# Nanobody variants against a Sulfolobaceae Rieske domain-containing protein

The target is a Rieske domain-containing protein from Sulfolobaceae.

Target sequence: MLTFTQINGYPVMVYNKDGINYYWLAGCPHKKRPLNDAKVYDDKIECPFHHAVFSLISGELLTPPKSKTPCINCKLVRIIVSNDKISFEGEPFIPQLPDKKS

Starting nanobody, numbered sequentially like the target: EVQLLESGGGEVQPGGSLRLSCAASGFTLSNYIMSWYRQAPGKQREWVSEIMASFLILYAESVKGRFTISRDNAKNTLYLQMSSLRAEDTAVYYCAKIDYLKPGKVNFHWGQGTLVTVKP

Predicted complex (target, then binder):
């Protein structure tokens, strides 16, 4: 089960598998897109923009994005708790939708 | 040494309430993800609730709306307030400290457990 929430302005997704919770930034690292509308299946999340697939257990890329733009160091950003604060394993970002025509 | 000591279990009628406590020592509770699990006789241990930092709290669907997890950082103590108890809530309840060692790898430190019995 995947749940979306917000911590200190960052969108967070929590995946529960067999009583263990896995905490990820709710953004696709490819082009920094939000994952709140992503398809979730078999411990995987598929970005709706370029269809990169990531493991919700390890955060690793399983299927590369369908895009000419490569995804460098492509993995989900893991959330770590320390001293009642969050930090990130990797470079965090605020996900954004693609620009629309004016 | 990491130690977790649960208390507050006992017998209760259906619809009753109990408050479980987990006194932690050897670590600062607010630095870690803390959880409650339970194990009924003959069943696998199941997740009940989890608190991550002061602002992210999760519940198993079976206990949502009836159980409340909380903590008191000054007392280094984790709580589980249980209400509207049912026979299926009968179990040994365990406090857990969770270490996320690296992606995909988790280590648990368990307390000894406290028995909750909801009479039929």
């Amino acid at each position: 089960m995947l749940t979306f929430t917000q911590i200190n302005g960052y969108p967070v997704m929590v995946y529960n598998k067999d009583g263990i919770n896995y905490y990820w930034l709710a953004g696709c690292p490819h082009k920094k897109r939000p994952l709140n509308d992503a398809k979730v299946y078999d411990d995987k999340i598929e970005c709706p923009f370029h269809h990169a697939v990531f493991s919700l257990i390890s955060g690793e890329l399983l299927t590369p994005p369908k895009s000419k733009t490569p995804c460098i160091n492509c993995k989900l950003v893991r959330i770590i708790v320390s001293n009642d604060k969050i930090s990130f394993e990797g470079e965090p970002f605020i996900p954004q939708l693609p620009d629309k025509k004016s | 040494e990491v130690q977790l000591l649960e208390s507050g279990g006992g017998e209760v009628q259906p619809g009753g309430s109990l408050r479980l406590s987990c006194a932690a020592s050897g670590f600062t509770l607010s630095n870690y993800i803390m959880s409650w699990y339970r194990q009924a006789p003959g069943k696998q241990r199941e997740w009940v609730s989890e608190i991550m930092a002061s602002f992210l709290i999760l519940y198993a669907e079976s206990v949502k709306g009836r159980f409340t997890i909380s903590r008191d950082n000054a007392k280094n103590t984790l709580y589980l307030q249980m209400s509207s108890l049912r026979a299926e809530d009968t179990a040994v309840y365990y406090c857990a400290k969770i270490d996320y060692l690296k992606p995909g790898k988790v280590n648990f430190h368990w307390g000894q457990g406290t028995l909750v019995t909801v009479k039929p």

All structures and binding effects described here are computed predictions, not experimental measurements.

## CDR2 and its neighbouring loops

Given M52->F in the binder's CDR2, the model expects diminished binding relative to the starting design. A flexible side chain becomes a rigid aromatic ring, but neither version has a reliable placement on the target, so contacts cannot explain the drop. The starting design remains the template, meaning the best design so far, on which each new variant is built.

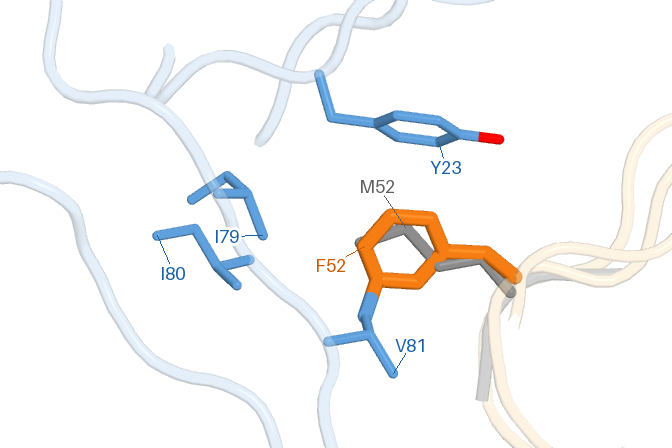
M52->F with target Y23, I79, I80 and V81, showing the old side chain in gray, the new one in orange and target residues in blue. In every panel, a dashed line is a polar contact in that particular model; a bond that most other predictions lack is treated as absent in the text.

Bearing E50->S, also in CDR2, the binder is predicted to bind less strongly. Serine removes a negative charge and shortens the side chain's reach. With no trustworthy pose before or after, the loss cannot be tied to a target residue, and E50 stays.

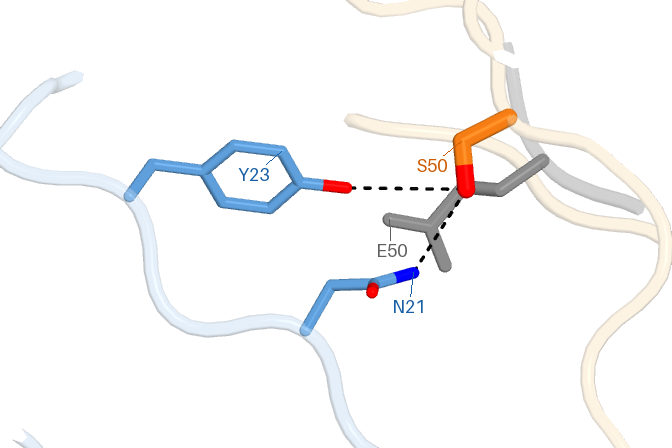
E50->S beside target N21 and Y23.

With E50->Q, predicted affinity falls. Glutamine keeps glutamate's size but lacks its charge, which suggests that the carboxylate itself is useful. The binding geometry is still unresolved, and the change is dropped.

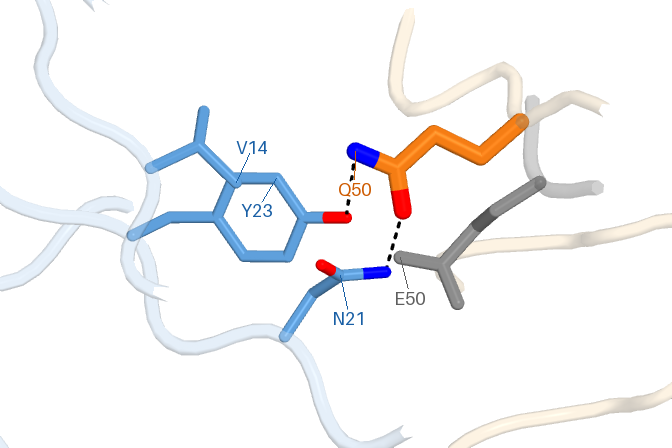
E50->Q with target V14, N21 and Y23.

The binder bearing N31->L in CDR1 is expected to engage the target less tightly than the template does. Leucine replaces a hydrogen-bonding amide with a hydrocarbon of similar size. Neither complex is defined well enough to show why this matters, and N31 is kept.

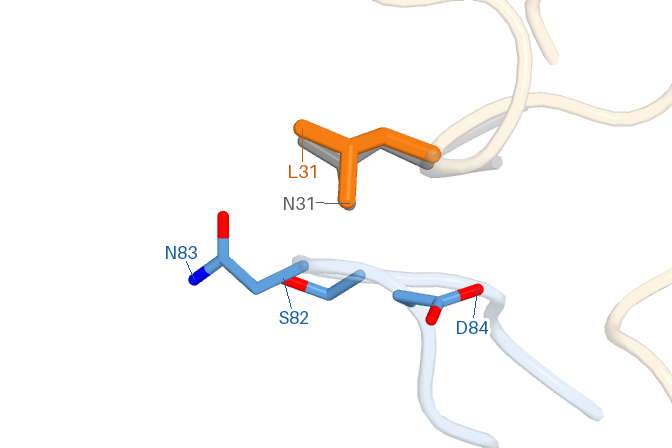
N31->L near target S82, N83 and D84.

For E50->F together with F108->L in CDR3, the predicted direction of binding is downward. One position trades a charge for a ring, while the other loses its ring. The pose remains uncertain and the two effects cannot be separated, so neither change is carried forward.

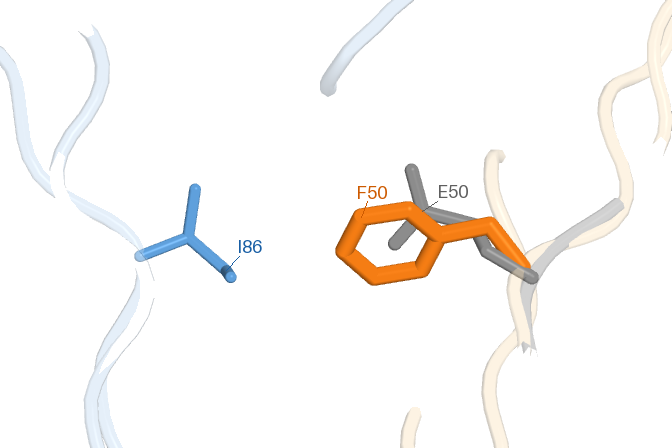
E50->F with target I86, the old binder laid onto the variant's pose.

The variant combining N31->M and M52->K is modelled as an impaired binder. It removes a polar amide from CDR1 and puts a positive charge in place of a hydrophobic CDR2 residue. There are no dependable contacts to apportion the loss, and the template is unchanged.

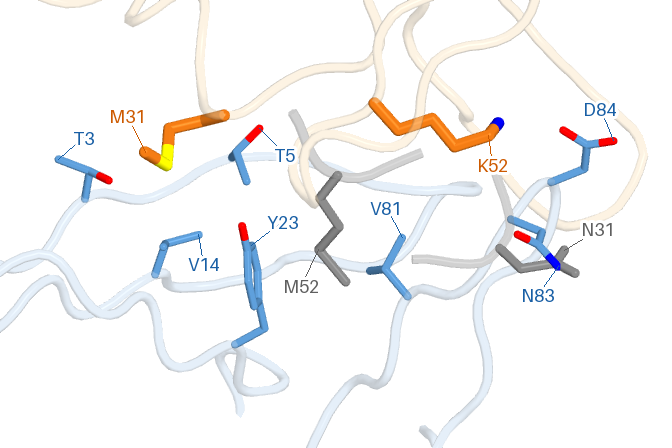
M52->K and N31->M with target residues including Y23, V81, N83 and D84.

## CDR2 and the target's strands

Given F55->Y in CDR2, the model expects improved binding. The binder now takes a well-defined pose, in which Y55 rests against target I7 and I86 and hydrogen-bonds to the backbone of I86. Tyrosine differs from phenylalanine only by a hydroxyl, so that bond plausibly fixes the ring's position on an otherwise greasy surface. This variant becomes the template.

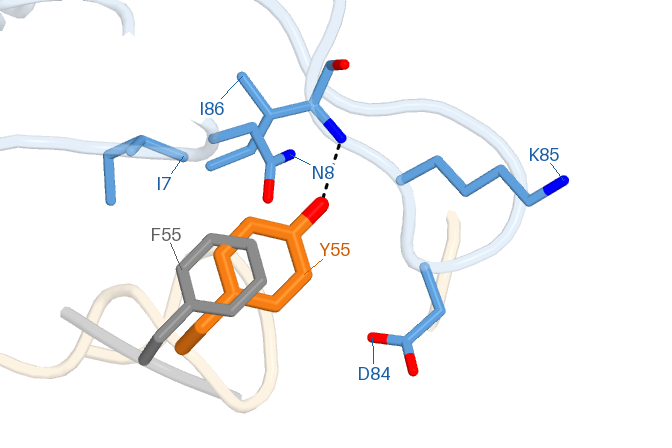
F55->Y with target I7, N8, D84, K85 and I86.

Bearing E50->Q, this time alongside Y55, the binder is predicted to bind far less strongly. In the template, E50 lies against target N21 and Y23 and hydrogen-bonds to both, whereas the Q50 variant has no reliable pose. An amide replaces one accepting oxygen with a donor and removes the charge, which probably spoils this pairing. The earlier losses with serine and glutamine fit that reading, and E50 is retained.

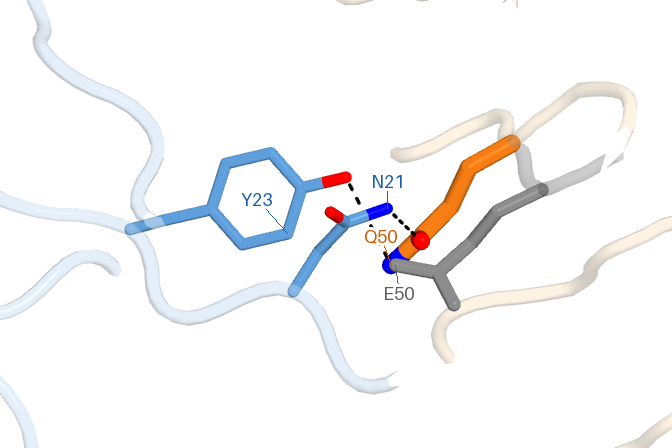
E50->Q beside target N21 and Y23.

With L58->S in CDR2, computed affinity falls sharply. L58 covers the same two target residues, N21 and Y23, and with serine the model no longer settles on a placement. A small polar side chain presumably cannot replace leucine's packing against the tyrosine ring, so L58 stays.

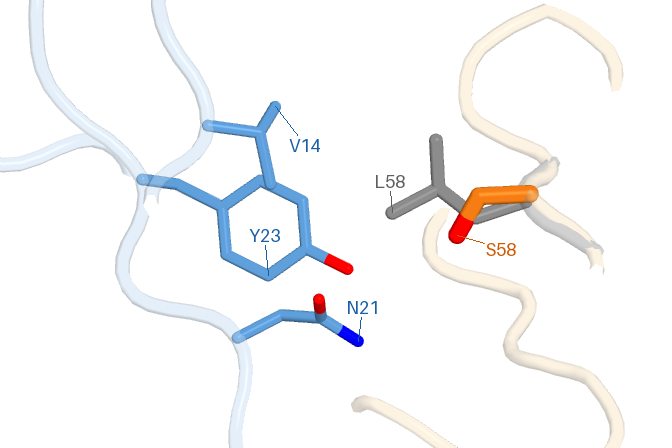
L58->S laid onto the template's pose, with target V14, N21 and Y23.

The binder bearing Y55->A is expected to engage the target much less tightly than the template does. Alanine lacks both the ring that meets target I7 and I86 and the hydroxyl that reaches the I86 backbone, and the pose becomes uncertain. Taken with the phenylalanine comparison, this suggests that the ring serves partly to deliver the hydroxyl. Y55 is kept.

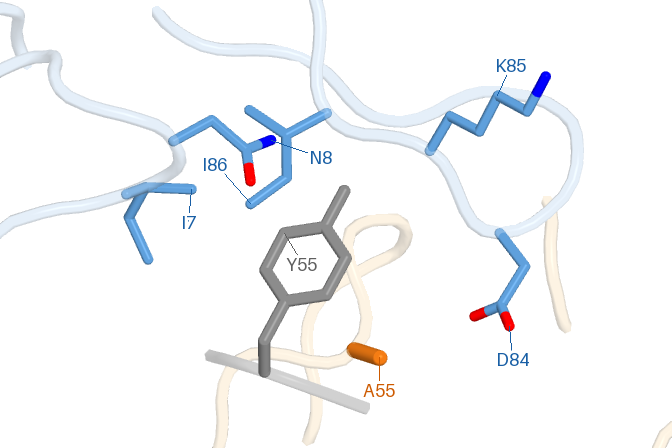
Y55->A laid onto the template's pose, with target I7, N8, D84, K85 and I86.

For A53->N in CDR2, predicted binding moves steeply downward. The methyl group of A53 sits against target I86, while the asparagine variant cannot be placed with confidence. A larger, polar group is probably hard to accommodate so close to a hydrophobic side chain, and the change is discarded.

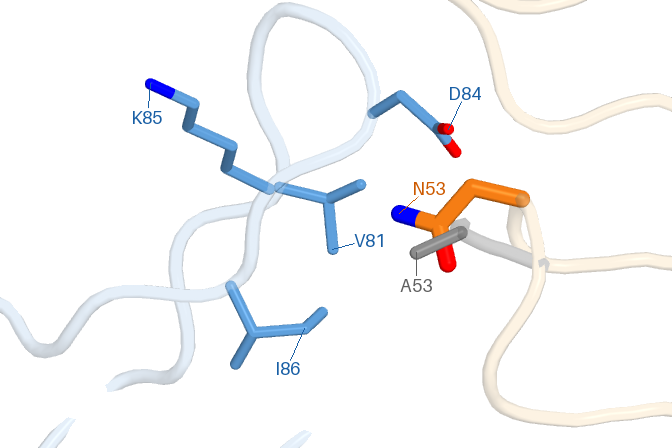
A53->N near target V81, D84, K85 and I86.

The M52->I variant is modelled as a severely impaired binder. M52 reaches across a hydrophobic patch formed by target Y23, I79, V81 and I86, and isoleucine leaves no dependable pose. Hydrophobicity alone thus seems insufficient here. Isoleucine's stiffer, branched shape may fit poorly where methionine can bend, and the template is unchanged.

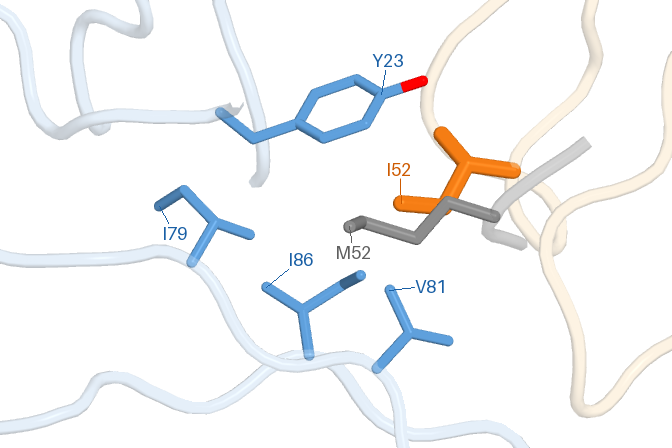
M52->I with target Y23, I79, V81 and I86.

Given Y55->F and L56->A together in CDR2, the model expects greatly diminished binding. The first change removes the hydroxyl that bonds to the target's I86 backbone, and the second trims a leucine nestled against target I7, Y23 and I86. The defined pose disappears. Phenylalanine has already compared unfavorably at 55, but the separate cost of shortening L56 is unknown, and neither change is kept.

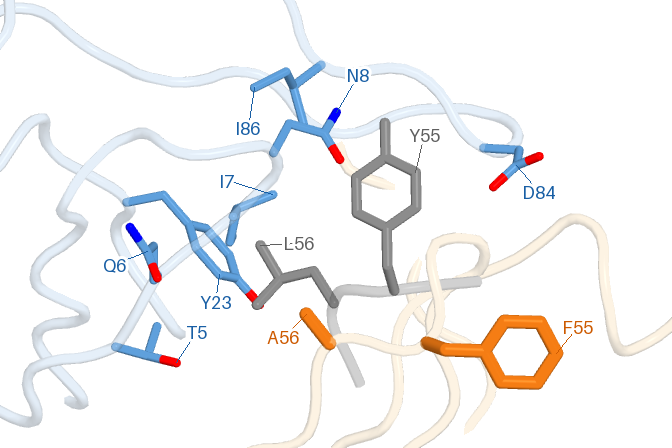
L56->A and Y55->F with target residues including I7, Y23 and I86.

## The three CDRs around target Y23, R78 and D84

Bearing S30->G in CDR1 and V106->I in CDR3, the binder is predicted to bind less strongly. In the template, S30 touches target D84 and their backbones share a hydrogen bond, while V106 leans on target I20 and Y22. The variant has no settled placement. Glycine might loosen CDR1, or isoleucine might crowd its neighbours, but the pair does not distinguish these possibilities. Both changes are dropped.

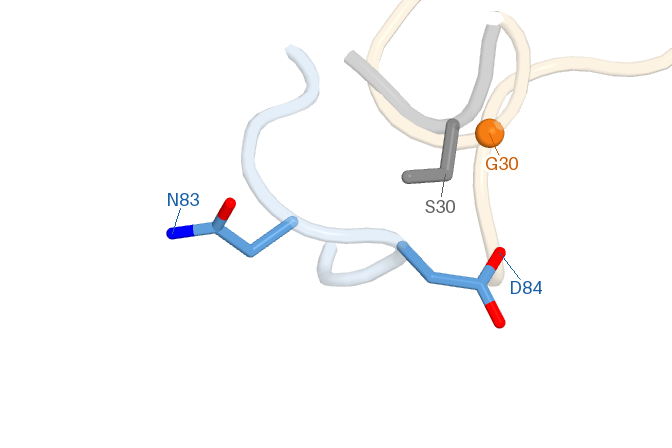
S30->G laid onto the template's pose, with target N83 and D84.

With M52->V, predicted affinity rises greatly. Valine keeps the contacts with target Y23 and I86 but gives up I79 and V81. Elsewhere, binder S30 gains packing and a backbone-to-backbone hydrogen bond with target N83, and binder A53 meets target D84, although Y55 loses touch with target I7.

A smaller residue at 52 may let CDR1 and CDR2 settle closer to the target's N83 and D84 loop. That would fit the poorer predictions for the larger phenylalanine and isoleucine, and for the pair containing lysine, though the contacts do not fully explain why isoleucine's one extra carbon matters so much. The variant with V52 and Y55 becomes the template.

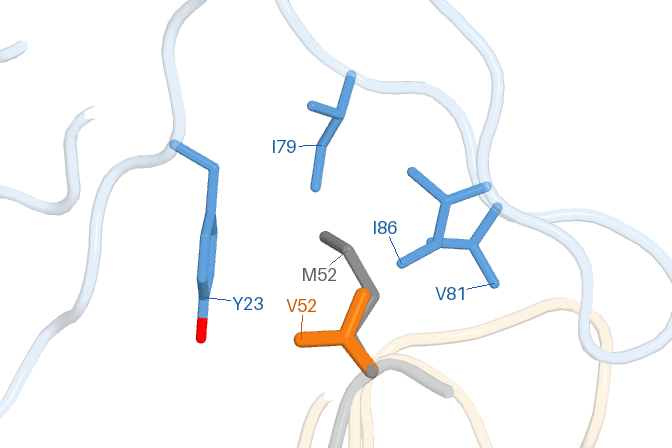
M52->V with target Y23, I79, V81 and I86.

For D99->T in CDR3, the predicted direction of binding is strongly downward. Neither residue makes a lasting contact with the target, yet the interface shifts. Binder S30 loses its packing and backbone bond with target N83, and binder S54 loses a hydrogen bond to target D84. Y55 picks up contacts with target I7, N8 and K85, which apparently do not compensate. D99 may support the binder's loop conformation and so act indirectly, and it is retained.

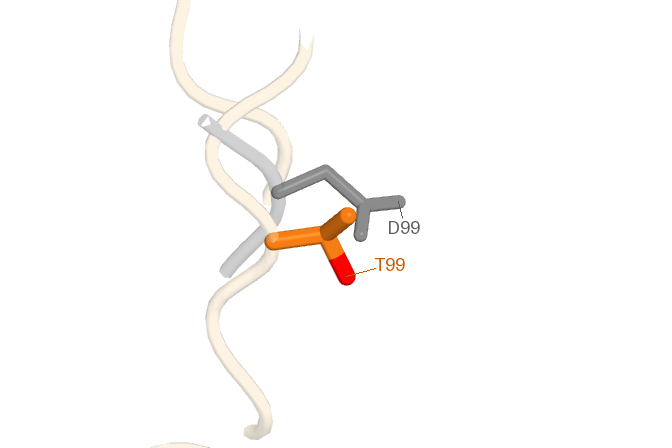
D99->T, with no target residue close enough to be drawn.

The variant combining Y100->H and L101->D in CDR3 is modelled as an improved binder. H100 gives up the tyrosine's hydrogen bond to the backbone of target N21 but keeps its own backbone bond to target R78. Where L101 only grazes R78, D101 bonds to it through the binder's backbone. An acidic residue may also suit the arginine's surroundings better than leucine does, although no salt bridge is modelled. Neither change can be credited alone, and both are carried forward.

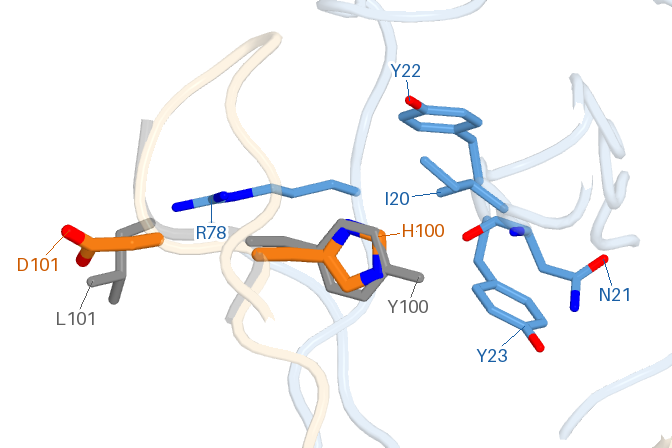
Y100->H and L101->D with target I20, N21, Y22, Y23 and R78.

## The whole interface

The best design overall carries M52->V, F55->Y, Y100->H and L101->D. It has a confidently modelled interface and is predicted to bind far better than the starting nanobody.

Final sequence: EVQLLESGGGEVQPGGSLRLSCAASGFTLSNYIMSWYRQAPGKQREWVSEIVASYLILYAESVKGRFTISRDNAKNTLYLQMSSLRAEDTAVYYCAKIDHDKPGKVNFHWGQGTLVTVKP

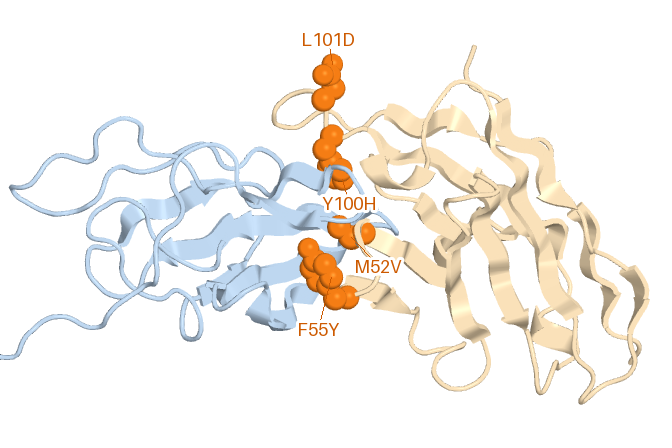
The whole final complex, with the target in pale blue, the binder in pale orange and side chains that differ from the start as orange spheres.

The predictions favor a CDR2 closely fitted to target Y23 and I86, with a compact valine at 52, a small alanine at 53 and leucines at 56 and 58. Polar groups appear to anchor that packing: a tyrosine hydroxyl at 55 for the target's I86 backbone, and a glutamate at 50 for target N21 and Y23.

Around this centre, the favored design holds the target's N83 and D84 loop through hydrogen bonds from S30, N31 and S54, plus a salt bridge from framework R71 to D84. In CDR3, the backbones of H100 and D101 meet target R78, P103 touches target S58, and hydrophobic V106 and F108 cover target I20. Framework Y37 and W47 rest on target G19. Several of these positions are never varied alone, so their roles rest mainly on the modelled structure.

The predictions argue against neutralizing E50, removing the hydroxyl of Y55, placing anything larger than valine at 52, or making 53 or 58 polar. They also favor keeping aspartate at 99, even though it has no steady contact with the target.